Biochemist: The target is a HicB-like antitoxin domain-containing protein from Bacillota.

Target sequence: MVVTYPAIFYKDKDSERFVVVFPDLDNGATQGDNETDAYSMAQDFIGTWLYEYYIDKKEFPKSSNIKDLKIEEDEYSDIKSSFKSLVGIDIDDYVKKMDKSIVKKTLTIPSYLNEMGLKTGLNFSKILQDGLKRELNID

Starting binder: MEELKKALLKAMEDYNKENGITGPIDIKLTPSIVDSLLKILEKESIDKSMEKFKFVYGHFYSDDLIEKIRKLVEKYLN

The two are predicted to dock like this:
């Protein structure tokens, strides 16, 4: 599923860098080293922001009409080179790629289970993953 | 809330100076991130808000700064 949000790309006066601001995502912001990198970082921002909404099956934030966004003047940005753009990602693909990453979880378990597991050489991470897949009906 | 905003800005600006992050773009970025955190805090508990902040913005900042930000939020909102 493709999701889009309008963003404001503020170009730095002194470099090729941009700050990207998403009014619809609680004025969330990111940056990139150049125009192409800023677009890539903006895509990653949408995916990261929406990750919990996607996992929890929550309704995504509403996307504004791009014509209603206003580029605000400031003393740090080259306004003439700043612009508005729609930024889109496939949220299903983004979440799939993020889920292939390994994360560390700090958990508490009863001490007797920890001691028994260590003594018998159990792979705690493998057991946790198998249990989660079973509860989520994932093969 | 205005006092929390000032404290967050100072903490993040001090972090930026200590790490050589002092260009115009960084001056623009920092207030936007602070505003984003304040908007998250309007919608969620402190614990949930700091989890989201770390998840979304944590790659920009050290763990020490993230903890300082949490303490500031707790100080001004408790």

All structures and outcomes here are computed predictions, not measurements.

What does Y57F do to the binder?

Structural biologist: Predicted binding is greatly reduced. Y57, in binder helix 3, rests against target F45 and hydrogen-bonds to the backbone of target A29. Phenylalanine gives no reliable docking, suggesting the hydroxyl matters in this design.

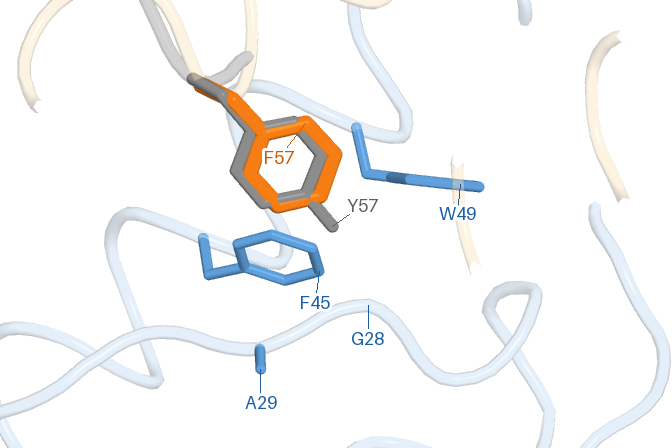
Y57F near target A29 and F45, with the old side chain gray, the new one orange and target residues blue. Only one of the repeated predictions is pictured each time, with dashes for its possible hydrogen bonds; a bond that most other predictions lack is treated as absent in the text.

Biochemist: What about P24D/I25S, in helix 2?

Structural biologist: This mutant comes out behind in the prediction. Aspartate keeps proline's contact with target Y76 but brings negative charge near target D12 and D14. Serine hydrogen-bonds to target R17 but gives up isoleucine's packing against target F18 and V19. Either could be costly.

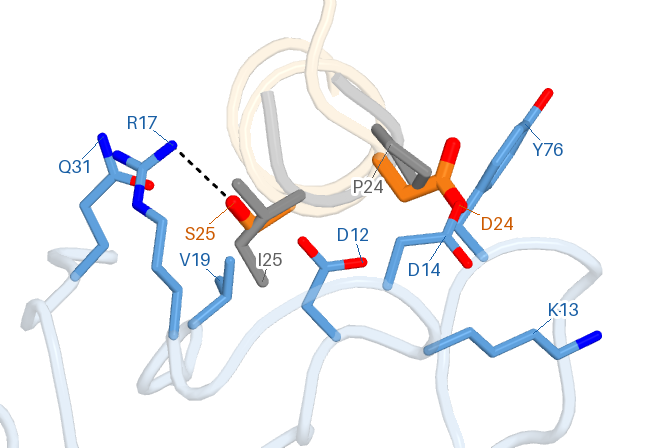
P24D/I25S beside target D12, D14, R17 and Y76.

Biochemist: And E13F/I25S?

Structural biologist: It is expected to be a weaker binder. Position 13, in helix 1, makes no lasting target contact either way. S25 trades hydrophobic packing for hydrogen bonds to target D12 and R17, while binder K28, S36 and K39 lose contacts. The mutations' effects can't be separated.

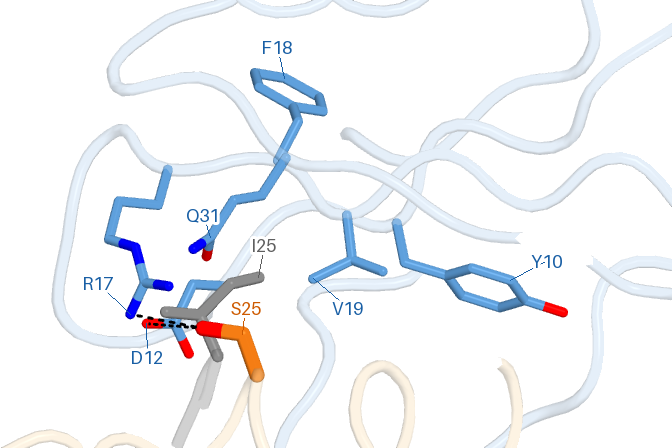
I25S among target D12, R17, F18 and V19.

Biochemist: How does I40L/Y57K fare?

Structural biologist: It falls far behind in the prediction, with no dependable placement. Binder I40, in helix 2, normally meets target W49. Removing the ring at 57 is a plausible cause, given Y57F, but leucine may contribute.

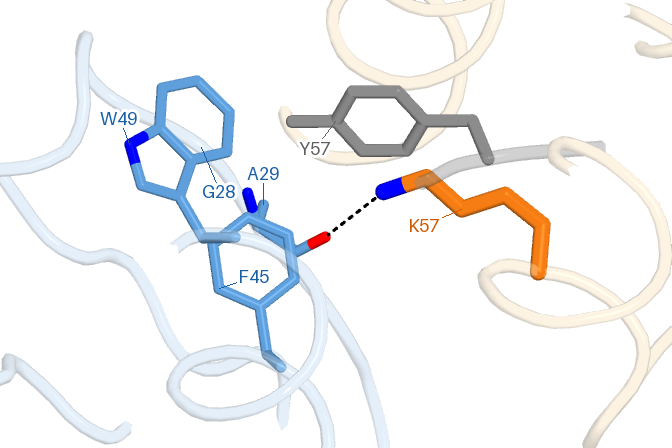
Y57K near target A29, F45 and W49.

Biochemist: What happens with D26A in helix 2?

Structural biologist: It is predicted to impair binding severely. Alanine cannot form binder D26's salt bridge to target R17, and the docking becomes uncertain. The carboxylate may help position this helix.

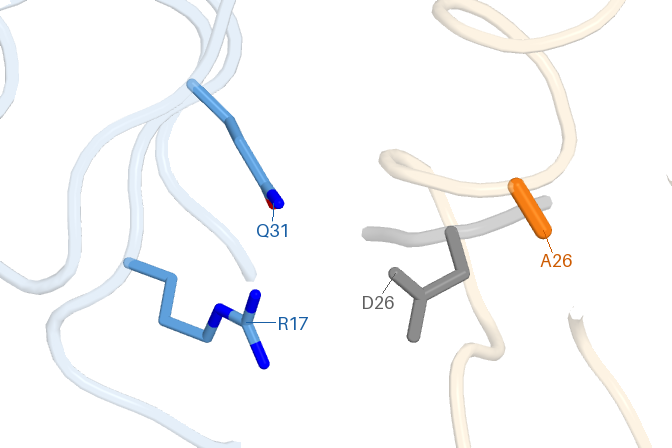
D26A beside target R17 and Q31.

Biochemist: And I25Y?

Structural biologist: Predicted binding drops sharply. Isoleucine fits among target D12, R17, F18 and V19. Tyrosine may be too bulky there, though no trustworthy complex emerges to show it.

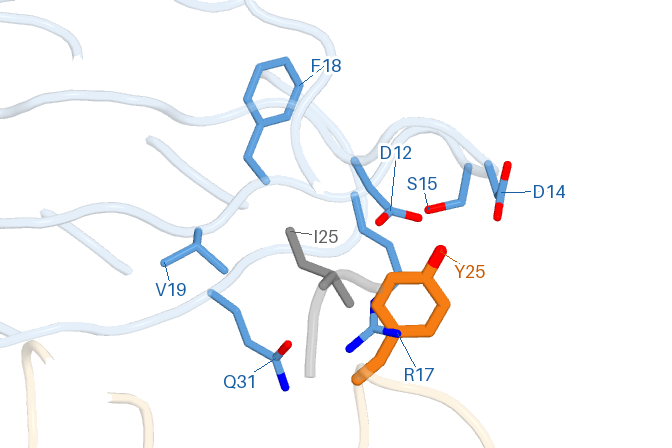
I25Y laid onto the earlier design's pose, near target D12, R17, F18 and V19.

Biochemist: What about P24D/E44K?

Structural biologist: Predicted binding is improved, making this the baseline. Binder loop residue 44 goes from facing a like charge, target E52, to forming a salt bridge with it. That plausibly outweighs placing D24 near target D12 and D14 and losing binder D26's bridge to target R17, although E44K isn't tested alone.

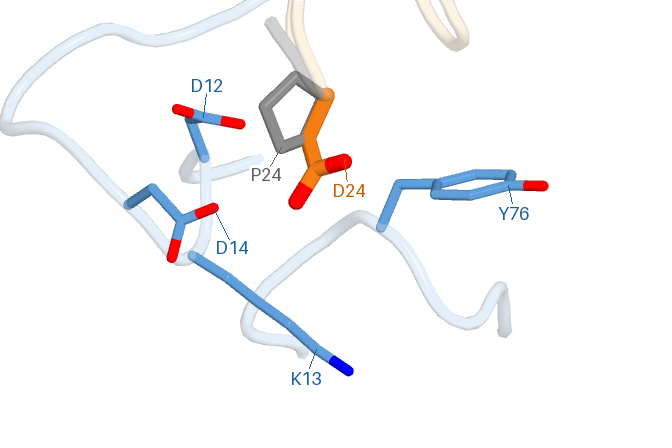
P24D near target D12, D14 and Y76.

Biochemist: From there, what does K44R/Y57I do?

Structural biologist: It is expected to be a much weaker binder, and its placement is unresolved. Arginine retains the charge that pairs with target E52, so suspicion falls on losing the tyrosine against target F45.

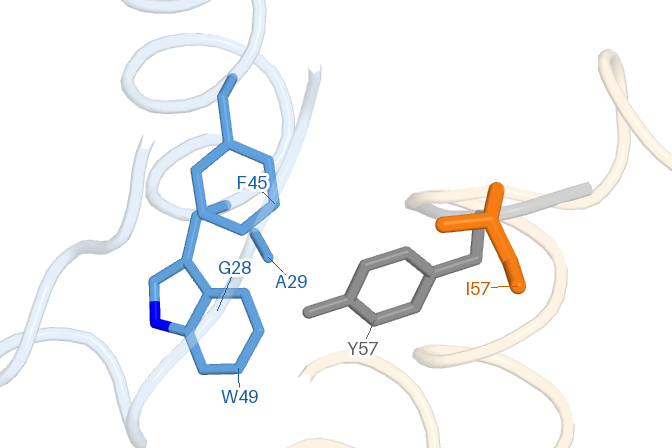
Y57I laid onto the earlier design's pose, near target A29 and F45.

Biochemist: And I25L/I40V?

Structural biologist: Predicted binding is reduced. V40 still meets target W49, but L25 only grazes target R17 and Q31, losing isoleucine's broader contacts. Side-chain shape may matter more here than hydrophobicity alone.

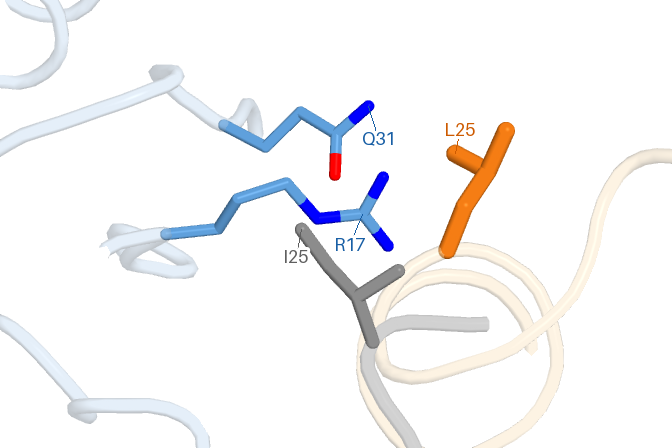
I25L near target R17 and Q31, with the old binder laid onto the new pose.

Biochemist: What about I25S alone?

Structural biologist: Predicted binding is essentially unchanged, so the baseline keeps isoleucine. Serine loses packing against target F18 and V19 but hydrogen-bonds to target R17 and Q31, and binder D26 regains its salt bridge. Gains and losses seem to cancel.

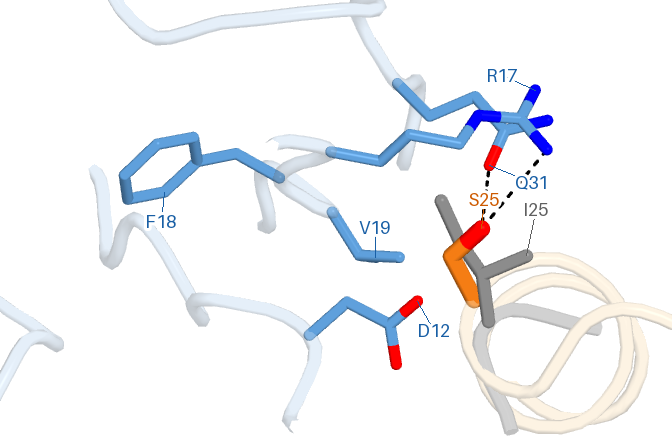
I25S among target R17, F18, V19 and Q31.

Biochemist: How does D24Y/S32Y compare?

Structural biologist: It comes out ahead in the prediction and becomes the baseline. Y24 removes a negative charge from an acidic neighborhood, lies against target residues including V19 and Y76, and hydrogen-bonds to target S77 and the Y10 backbone. Further along helix 2, Y32 covers target V21 and A29, which serine hardly reached. Either ring could help by burying more surface. Binder Y57 loses its hydrogen bond, so that bond isn't always required.

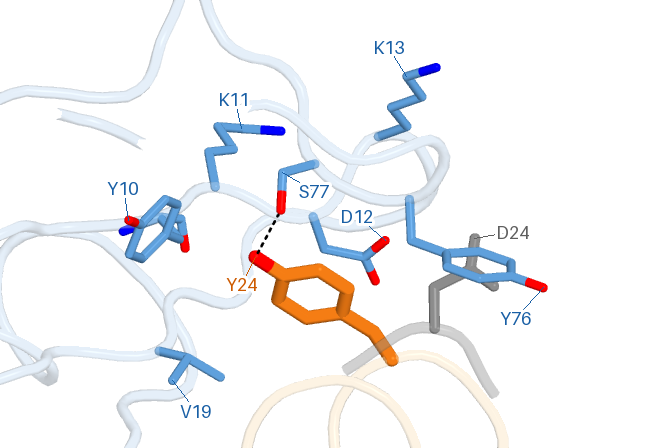
D24Y among target Y10, D12, V19, Y76 and S77.

Biochemist: And Y24E/K52Y?

Structural biologist: Predicted binding is much reduced. E24 gives up most of the ring's contacts and returns negative charge near target D12 and D14. In helix 3, Y52 keeps lysine's contacts with target W49 but loses the salt bridge to target E52. Both changes look electrostatically unfavorable.

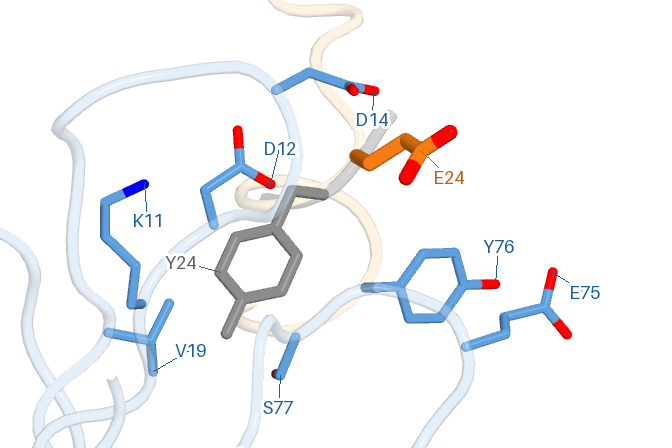
Y24E near target D12, D14 and Y76.

Biochemist: What does I25S do on this baseline?

Structural biologist: Here it is predicted to improve binding, and it is carried forward. Isoleucine now touches only target R17 and Q31. Serine hydrogen-bonds to both and adds a backbone hydrogen bond to target D12, while binder D26 again pairs with R17. Binder Y24 shifts from target Y10 and K11 toward K13 and D14. Serine probably helps now because isoleucine has less packing left to lose.

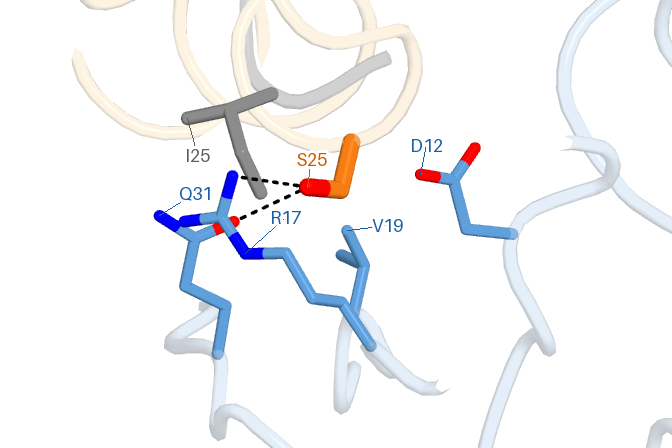
I25S beside target D12, R17 and Q31.

Biochemist: What about V56I/H59A, in helix 3?

Structural biologist: The prediction puts it far behind. I56 keeps valine's contacts with target F45, T48 and W49, but A59 loses histidine's contact with target M41, and binder I40 and K52 come away from W49. Extra bulk at 56, the missing histidine, or both may be responsible.

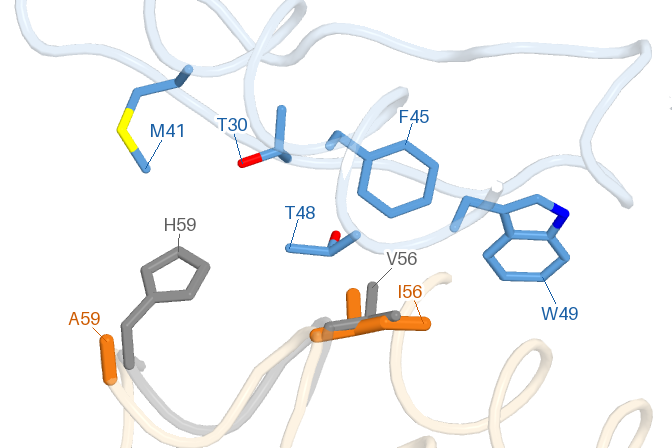
V56I/H59A near target M41, F45, T48 and W49.

Biochemist: And L29N, in helix 2?

Structural biologist: It is predicted to impair binding. Leucine spans target strand residues V19, A29, T30 and Q31, whereas asparagine touches only V19. A polar amide seems a poor substitute for a hydrophobic side chain on this surface.

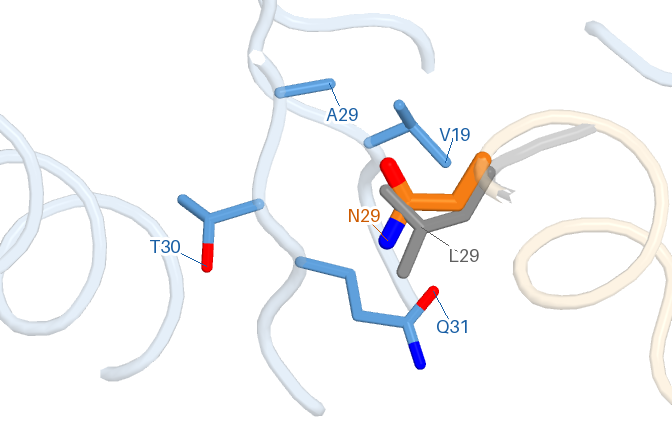
L29N against target V19, A29, T30 and Q31.

Biochemist: How does I40V/K52T fare?

Structural biologist: A far weaker binder is expected. V40 only brushes target W49, while T52 loses both lysine's hold on W49 and its salt bridge to target E52. Both side chains appear too short, though their shares of the loss are unclear.

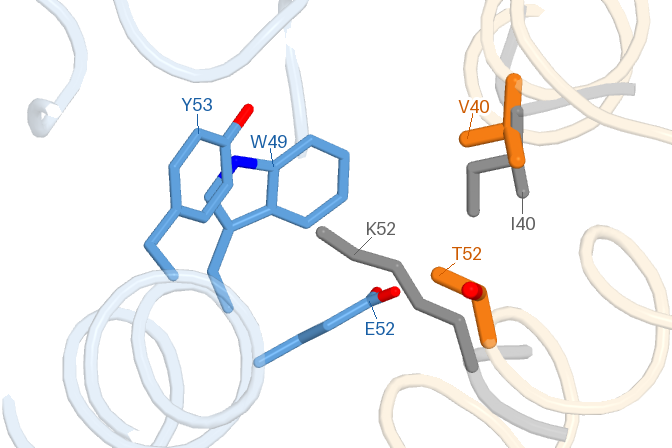
I40V/K52T near target W49, E52 and Y53.

Biochemist: Which design is best overall?

Structural biologist: The one carrying P24Y/I25S/S32Y/E44K, which comes out far ahead of the start in the prediction, with a confidently modelled interface.

Final binder: MEELKKALLKAMEDYNKENGITGYSDIKLTPYIVDSLLKILEKKSIDKSMEKFKFVYGHFYSDDLIEKIRKLVEKYLN

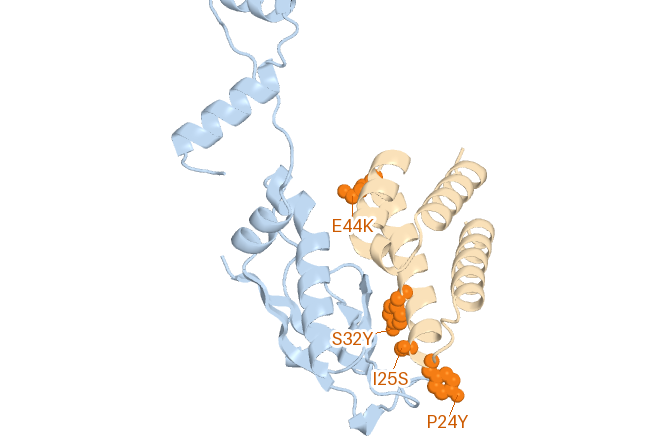
The final complex, with the target pale blue, the binder pale orange and side chains that differ from the start as orange spheres.

Biochemist: So what does this target want from a binder?

Structural biologist: Along binder helix 2, the predictions favor tyrosines at 24 and 32, introduced together, and leucine at 29 against the target's strands. They favor aspartate at 26 and, once those tyrosines are present, serine at 25, both facing target R17 and Q31.

Against the target's helical surface, they favor lysines at binder 44 and 52 for target E52, and keeping binder I40, V56, Y57 and H59 around target W49, F45 and M41. Much of that evidence comes from paired mutations. Binder K28 and K43 add salt bridges, and F55 and F60 add packing, but these go untested.

The predictions argue against replacing binder Y57 or D26, placing a large ring at 25, making 29 polar, or shortening 40 and 52 together. Acidic side chains at 24 and 44 also look best avoided, since both face negative charge on the target.